The surface this binder covers is a patch of β-strands and neighbouring loops on a peptidase A2 domain-containing protein from Candidatus Andersenbacteria. It mixes aromatic and aliphatic side chains with polar groups, and an 87-residue minibinder lies against it with helices 1 and 4. All structures and outcomes here come from computation, not from experiment.

Target sequence: MVKGELEDNRPYITIPIRWGGRVQDIPALIDTGFDGDVRVSHEEAKYLNLITEHVQVLEFADGSAKDVPGSIGYSEFNGVVNLVNITILDGGATIGMGFLKKFNAILTINLKQKSVTIS

Starting binder sequence: SVLELPINLMLQFLAIFLGLPSAESIASKKIVSMLSKFFKNGAKDEEVDELLEEVEKEGKIKKISKKKRKTIKKKLDTMIIDFKIDQ

This is the structural model for those sequences.
């Protein structure tokens, strides 16, 4: 079980992203509206030496679509290590439904107790 | 099913990078054996080409481009180094 935090009623957890001998612990918004695994900024991708020649299409809530760079890295969650597909787009680090599915996670947000847990 | 973590992660990489449904879709005994050998001994370019021919057959996908093959080798080398450092 991993404990997150609420900031302005938005759920966050810190996840490690590792590639090529570098690791960064990234505080990420948990966004159930994001279908992918992980989104990081261009700055974070540069630090981790992520290859940015992978292109993928990202659909936004307004129905528009944009080609964005993608990469891979691995993350560890609850003692389990998996590869994650990384979308490179500025605007704050994010994990999505793909991440939760990949780690077989149960997300619990309790606004009454101001708690976020993932198990 | 019960694969060593480095082999499972390399299969996951191939599945993601090549757009395959799952790591299990290409987890034949031959492919697993080749990846196990790569983890122990590293991989030469010719051996990566042999692996990718088996992946093409098992995954029922078209021939992987020369550019993608070069990227796959580089990423596999990185993964193998990362796993050995963490061991």
């Amino acid at each position: 079980m991993v404990k997150g935090e609420l900031e302005d009623n938005r759920p966050y957890i810190t996840i490690p992203i590792r590639w090529g001998g570098r690791v960064q612990d990234i505080p990420a918004l948990i966004d159930t509206g994001f279908d992918g695994d992980v989104r990081v900024s261009h700055e974070e991708a540069k630090y981790l030496n992520l290859i940015t020649e992978h292109v993928q299409v990202l659909e936004f809530a307004d129905g528009s679509a944009k080609d964005v760079p993608g990469s891979i890295g691995y993350s560890e969650f609850n003692g389990v290590v998996n590869l994650v597909n990384i979308t490179i787009l500025d605007g704050g680090a994010t994990i999505g439904m793909g991440f939760l599915k990949k780690f077989n996670a149960i997300l619990t947000i309790n606004l009454k107790q101001k708690s976020v847990t993932i198990s | 099913s019960v694969l060593e973590l480095p082999i499972n992660l390399m299969l996951q990489f191939l599945a993601i990078f090549l757009g395959l449904p799952s790591a299990e879709s290409i987890a034949s005994k031959k492919i697993v054996s080749m990846l196990s050998k790569f983890f122990k001994n590293g991989a030469k370019d010719e051996e990566v080409d042999e692996l990718l021919e088996e992946v093409e057959k098992e995954g029922k996908i078209k021939k992987i481009s020369k550019k993608k093959r070069k990227t796959i080798k580089k990423k596999l080398d990185t993964m193998i180094i990362d796993f050995k450092i963490d061991q």

At the start, binder helix 1 brings L9, Q12 and F13 to the target's I72, V81, N82 and L83. Helix 4 brings K75, T78, M79 and D82 to the target's W19, G20, G21, I72 and Y74. Each variant makes one change to the best design so far and is compared with it.

## Variant 1: F13W

Problem: What does F13W, a larger aromatic in binder helix 1, do to the complex?

Solution: It ranks worse. F13 rests against the target's I72, a natural hydrophobic pairing, while the tryptophan variant cannot be placed reliably on the target. The double ring may be too bulky here, though there are no dependable new contacts to confirm that. F13 stays.

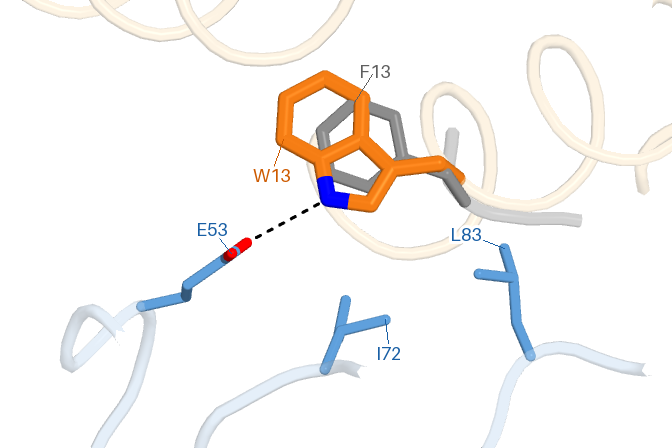
F13W near target E53, I72 and L83, with the old side chain in gray, the new one in orange and target residues in blue. Dashes in these pictures mark polar contacts in a single prediction; the text goes by what most predictions agree on, which may be fewer bonds.

## Variant 2: D82M

Problem: How does D82M fare, exchanging an acid in helix 4 for a flexible, nonpolar side chain?

Solution: The ranking is about the same. D82 hydrogen-bonds to the backbone of target G20 and G21 and lies against G20 and Y74. Methionine cannot keep those bonds and instead touches W19 and G20, and the binder shifts.

In the new position, binder D86 bonds to the target's G21 backbone, I85 meets target G20, and Q12 gains contact with target N82. Meanwhile binder L9, F13 and K75 lose target V81, I72 and W19, respectively. Gains and losses appear to cancel, and the change is not kept.

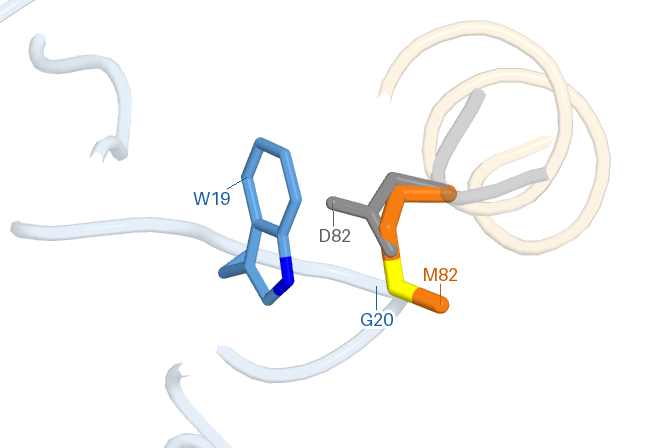
D82M beside target W19 and G20, with the old binder laid onto the new pose.

## Variant 3: F13T

Problem: What happens with F13T, which puts a small polar residue in helix 1?

Solution: Binding is predicted to be weaker, and the model is unsure where the binder sits. Threonine probably covers the target's I72 less well than a phenyl ring does. With tryptophan also ranking lower, phenylalanine looks like a good size match and remains.

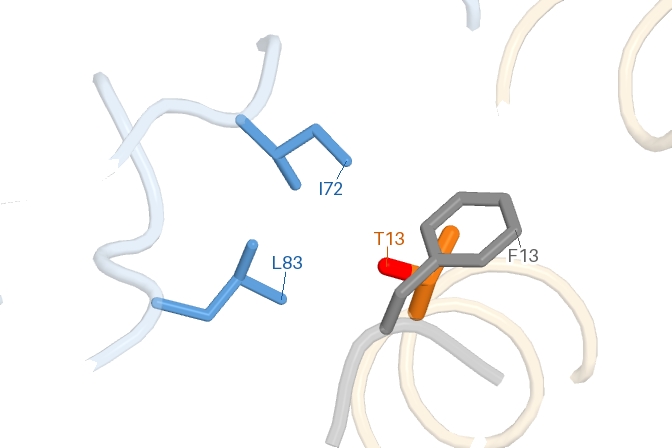
F13T with target I72 and L83.

## Variant 4: D82E

Problem: D82E keeps the charge and adds one methylene group. How does it compare?

Solution: This variant ranks worse and yields no trustworthy arrangement of the complex. Aspartate's short reach may be better suited to the backbone of the target's G20–G21 loop, since glutamate has more rotatable bonds to settle. The starting design is still the best so far.

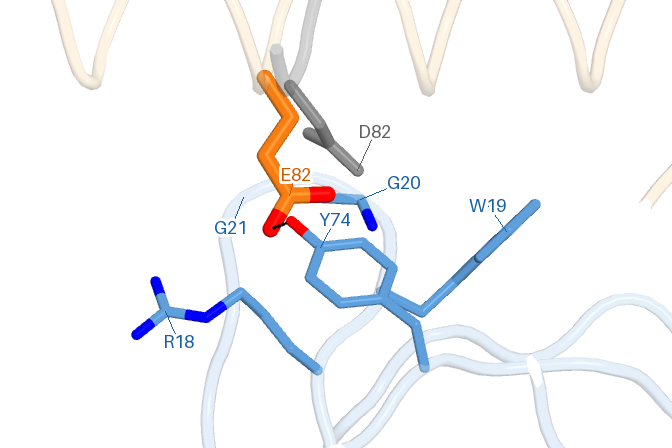
D82E with target R18, W19, G20, G21 and Y74.

## Variant 5: D82F

Problem: What is the effect of D82F, an aromatic ring at the same binder position?

Solution: The modelled interaction gets weaker, and the binder's placement is uncertain. Phenylalanine cannot replace aspartate's hydrogen bonds to the target loop. Methionine could not either, but a rigid ring may be harder to accommodate through a shift. D82 is retained.

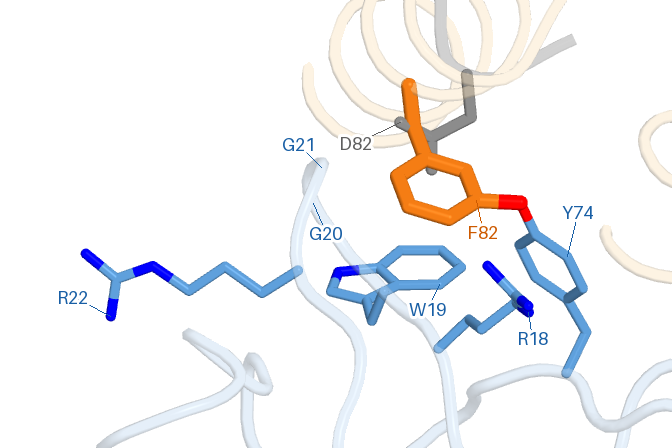
D82F with the target's R18 to R22 stretch and Y74.

## Variant 6: K75W

Problem: How does the design respond to K75W, replacing a charged chain in helix 4 with a broad ring?

Solution: It is predicted to bind more tightly. Lysine lies against the target's W19 and I72. Tryptophan keeps both and extends to I51 and S71, while binder Q12 gains contact with target N82. A flat aromatic face probably suits this largely hydrophobic site better than a thin, charged chain. K75W becomes part of the best design so far.

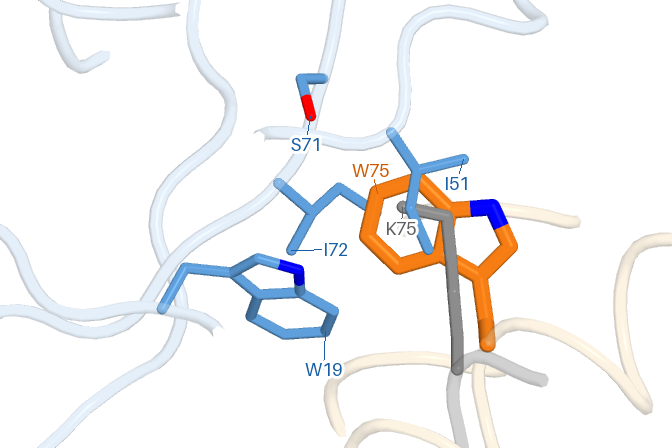
K75W among target W19, I51, S71 and I72.

## Variant 7: Q12K

Problem: With W75 in place, what does Q12K do by adding a positive charge to helix 1?

Solution: The change is predicted to destabilize the complex. Q12 lies along the target's N82 and L83, hydrogen-bonding to N82 and to the L83 backbone. Lysine only grazes these residues. Binder L9 also loses target V81, and binder I16 loses target N85, which suggests that glutamine helps seat the helix. Q12 stays.

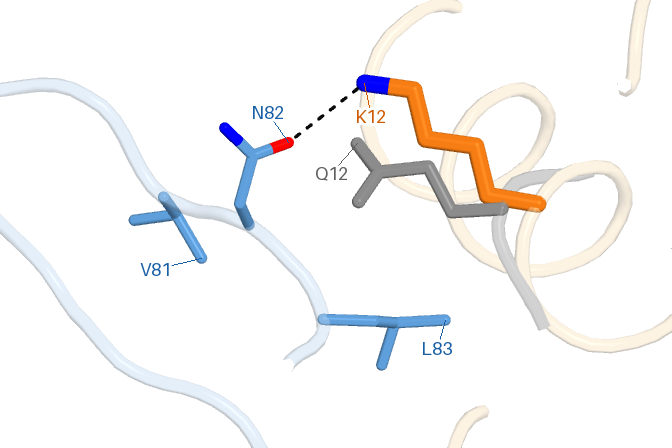
Q12K beside target V81, N82 and L83.

## Variant 8: Q12E

Problem: Q12E keeps glutamine's shape but turns its amide into an acid. What follows?

Solution: It ranks worse and is dropped. Glutamate still touches the target's L83, but the hydrogen bonds disappear. Binder L9 loses target V81, and binder I16 loses target L83 and N85. An amide can both donate and accept hydrogen bonds, whereas a carboxylate only accepts, so shape alone seems insufficient.

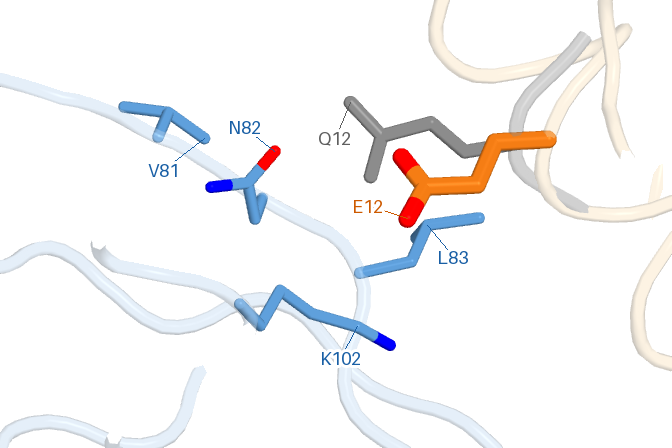
Q12E with target V81, N82, L83 and K102.

## Variant 9: L9H

Problem: Where does L9H, a polar ring in helix 1, leave the design?

Solution: Weaker binding is predicted. In the best design so far, L9 nestles against the target's Y74, V81 and N82. The histidine variant has no dependable docked position. Its flat, polar ring may be a poor substitute for leucine's branched hydrocarbon tip, and L9 is kept.

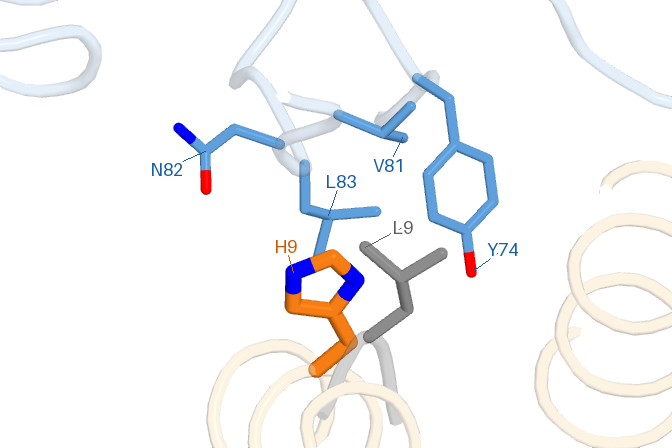
L9H near target Y74, V81, N82 and L83.

## Variant 10: L9K

Problem: How does L9K, with its long, positively charged side chain, compare?

Solution: It ranks far worse, and the model cannot settle on a placement. Bringing a charge against the target's Y74 and V81 would cost it favorable contact with water, which is a plausible but unconfirmed explanation. Leucine remains.

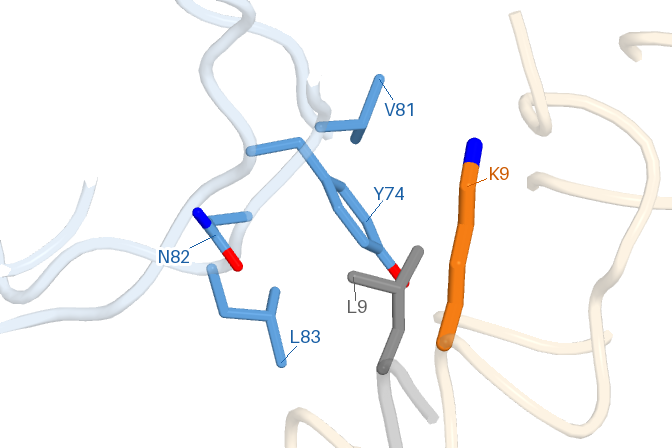
L9K with target Y74, V81, N82 and L83.

## Variant 11: Q12L

Problem: What comes of making a polar position in helix 1 hydrophobic with Q12L?

Solution: The modelled interaction weakens. Leucine touches the target's L83 but cannot reproduce glutamine's hydrogen bonds. As with lysine and glutamate, binder L9 loses target V81 and binder I16 loses target N85. The same losses with a neutral residue suggest that the missing amide matters, whatever the charge. The change is discarded.

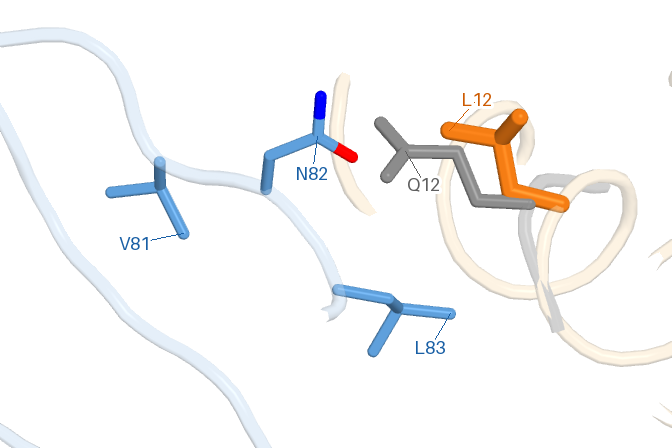
Q12L beside target V81, N82 and L83.

## Variant 12: I16V

Problem: I16V removes a single carbon from a side chain in helix 1. What is the result?

Solution: This variant is predicted to bind more weakly. I16 spans the target's I72, L83 and N85, while valine only brushes N85. Isoleucine's extra length appears necessary to reach the hydrophobic side chains on these strands, so I16 stays.

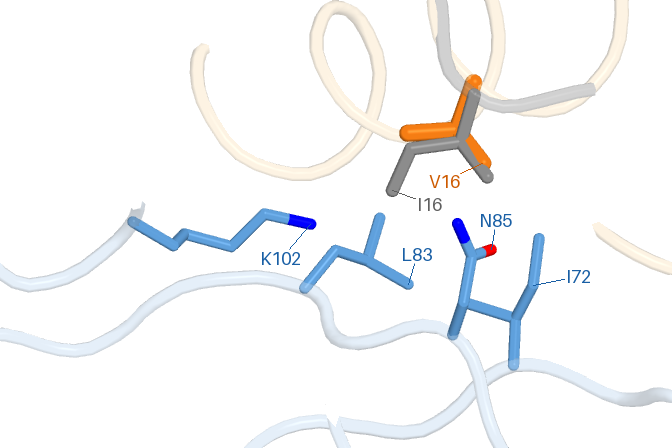
I16V with target I72, L83, N85 and K102.

## Variant 13: L9E

Problem: What does a negative charge do in helix 1, introduced by L9E?

Solution: The design ranks worse, with no reliable model of how it docks. Leucine's partners, the target's Y74, V81 and N82, offer no positive charge to pair with glutamate. Since lysine also ranks lower, charge of either sign seems unwelcome. L9 is unchanged.

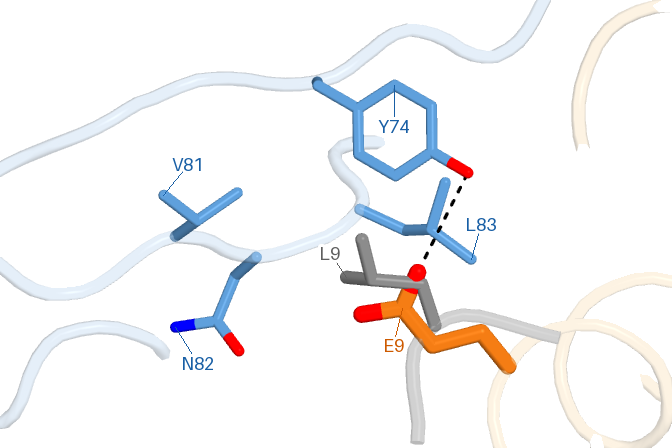
L9E near target Y74, V81, N82 and L83.

## Variant 14: Q12H

Problem: How does Q12H fare, offering a different hydrogen-bonding group?

Solution: It is predicted to destabilize the complex, and the binder's position becomes uncertain. Histidine can donate and accept, but its ring may not present those atoms where glutamine meets the target's N82 and the L83 backbone. Glutamine is retained.

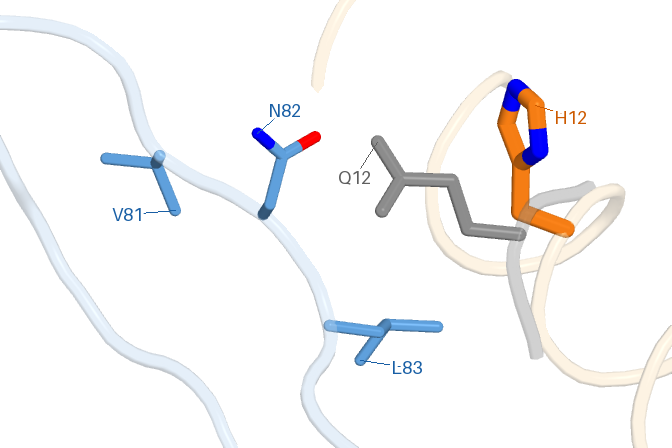
Q12H beside target V81, N82 and L83.

## Variant 15: L9I

Problem: L9I keeps size and hydrophobicity and moves only a branch point. How does it rank?

Solution: Far worse, and no convincing placement emerges. Polarity cannot explain this result. Isoleucine branches next to the backbone, which may spoil either the fit against the target's Y74 and V81 or the binder's own helix. The contacts do not settle which. The design keeps L9.

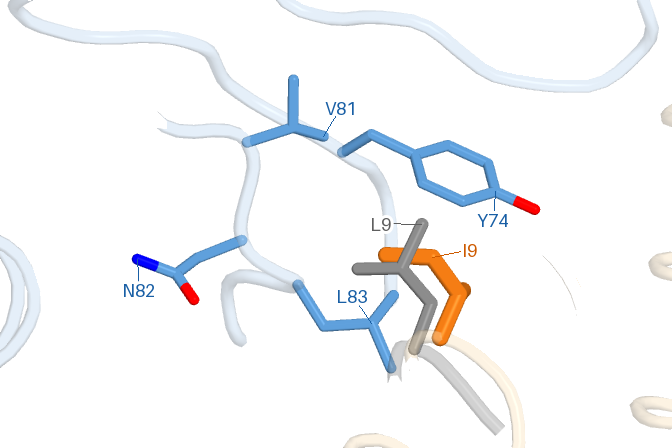
L9I with target Y74, V81, N82 and L83.

## Variant 16: T78V

Problem: What is the effect of T78V, swapping a hydroxyl for a methyl in helix 4?

Solution: The modelled interaction gets stronger. Both threonine and valine lie against the target's W19, but valine gives the ring a fully nonpolar partner of nearly the same shape. Binder D82 also gains a hydrogen bond to target Y74. Either effect could contribute, and V78 joins W75 in the best design so far.

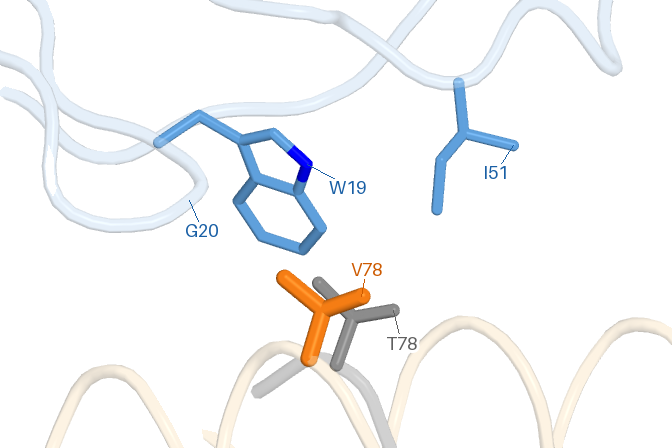
T78V near target W19, G20 and I51.

## Variant 17: W75Y

Problem: What happens when W75Y puts a smaller aromatic with a hydroxyl in helix 4?

Solution: The variant is predicted to bind far more tightly. Tryptophan touches the target's W19, I51, S71 and I72 without hydrogen-bonding to them. Tyrosine still lies against W19, I51 and I72, reaches H54, and forms hydrogen bonds to S71 and the backbones of I51 and I72. Binder K74 also comes into contact with target E53.

The site appears to have hydrophobic walls with polar groups among them, and a ring tipped with a hydroxyl can serve both. Y75 is carried forward with V78.

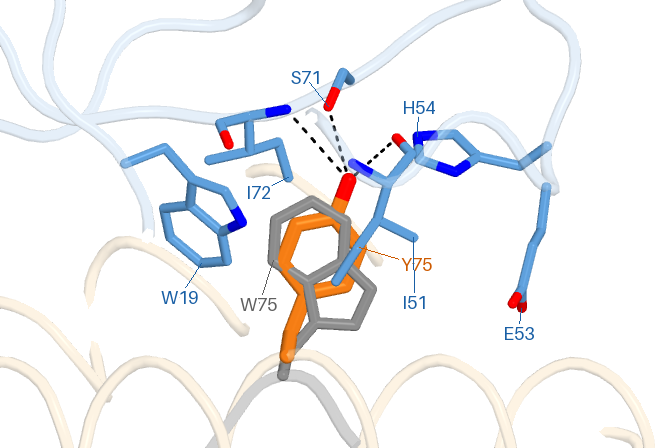
W75Y among target W19, I51, E53, H54, S71 and I72.

## Variant 18: D82E

Problem: How does D82E perform now that the binder carries Y75 and V78?

Solution: It ranks worse again, though this time the contacts can be read. Glutamate preserves the hydrogen bonds to the target's G20 and G21 backbone and to Y74, and still touches G20. It loses aspartate's close fit against Y74. That loss, together with greater flexibility, may outweigh the retained bonds. D82 stays.

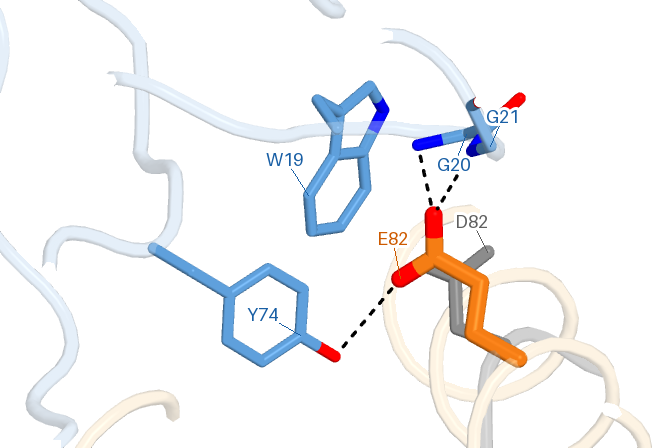
D82E with target W19, G20, G21 and Y74.

## Variant 19: L9R

Problem: What does L9R, a long side chain ending in a guanidinium group, do in helix 1?

Solution: Predicted binding weakens. Arginine keeps leucine's contacts with the target's Y74 and V81 and adds a hydrogen bond to the V81 backbone, but it loses N82. Binder Q12 also loses its contact with target N82 and its hydrogen bonds to N82 and the L83 backbone. The new bond apparently does not repay the disturbance to that neighbour, and L9 is kept.

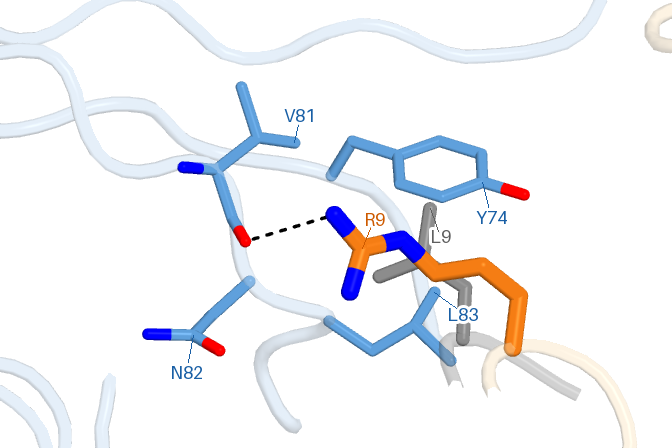
L9R beside target Y74, V81, N82 and L83.

## The resulting design

The best design overall is variant 17, which differs from the start by K75Y+T78V. It ranks far better than the starting binder, and its interface is predicted with confidence.

Final binder sequence: SVLELPINLMLQFLAIFLGLPSAESIASKKIVSMLSKFFKNGAKDEEVDELLEEVEKEGKIKKISKKKRKTIKKYLDVMIIDFKIDQ

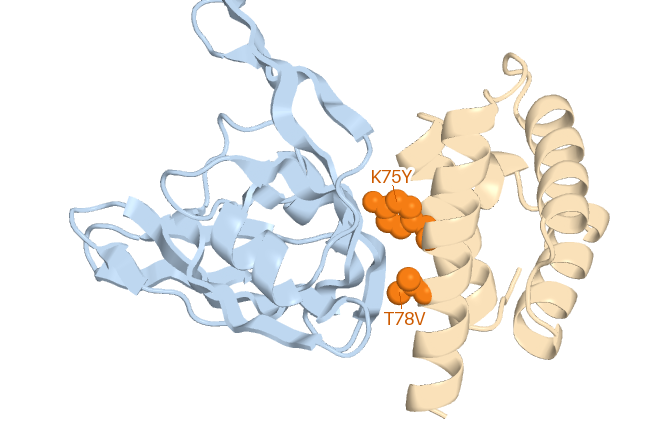
The final complex, with the target in pale blue, the binder in pale orange and the side chains that differ from the start as orange spheres.

## What this target wants from a binder

On helix 4, the predictions favor an aromatic at position 75, above all tyrosine, which combines contact with the target's W19, I51 and I72 with hydrogen bonds to S71 and nearby backbone. They favor valine over threonine at 78, against target W19. At 82, a short aspartate suits the target's G20–G21 backbone and Y74. Methionine there is about neutral but shifts the binder, while glutamate and phenylalanine rank worse.

On helix 1, they favor leucine at 9 against target Y74 and V81, and glutamine's amide at 12 for target N82 and the L83 backbone. Phenylalanine at 13 covers target I72, and isoleucine at 16 reaches I72, L83 and N85.

Other binder residues support the final model but were never varied. F17 meets target H54 and I72, M79 meets W19, Y74 and L83, and F83 meets Y74. The target's E53 takes a hydrogen bond from binder T71 and a salt bridge from binder K74.

The predictions argue against charged or polar residues at binder position 9, losing the amide at 12, resizing 13 and shortening 16. Even similar-looking swaps such as L9I, I16V and D82E rank worse, which suggests that this surface is as particular about a side chain's shape and reach as about its chemistry.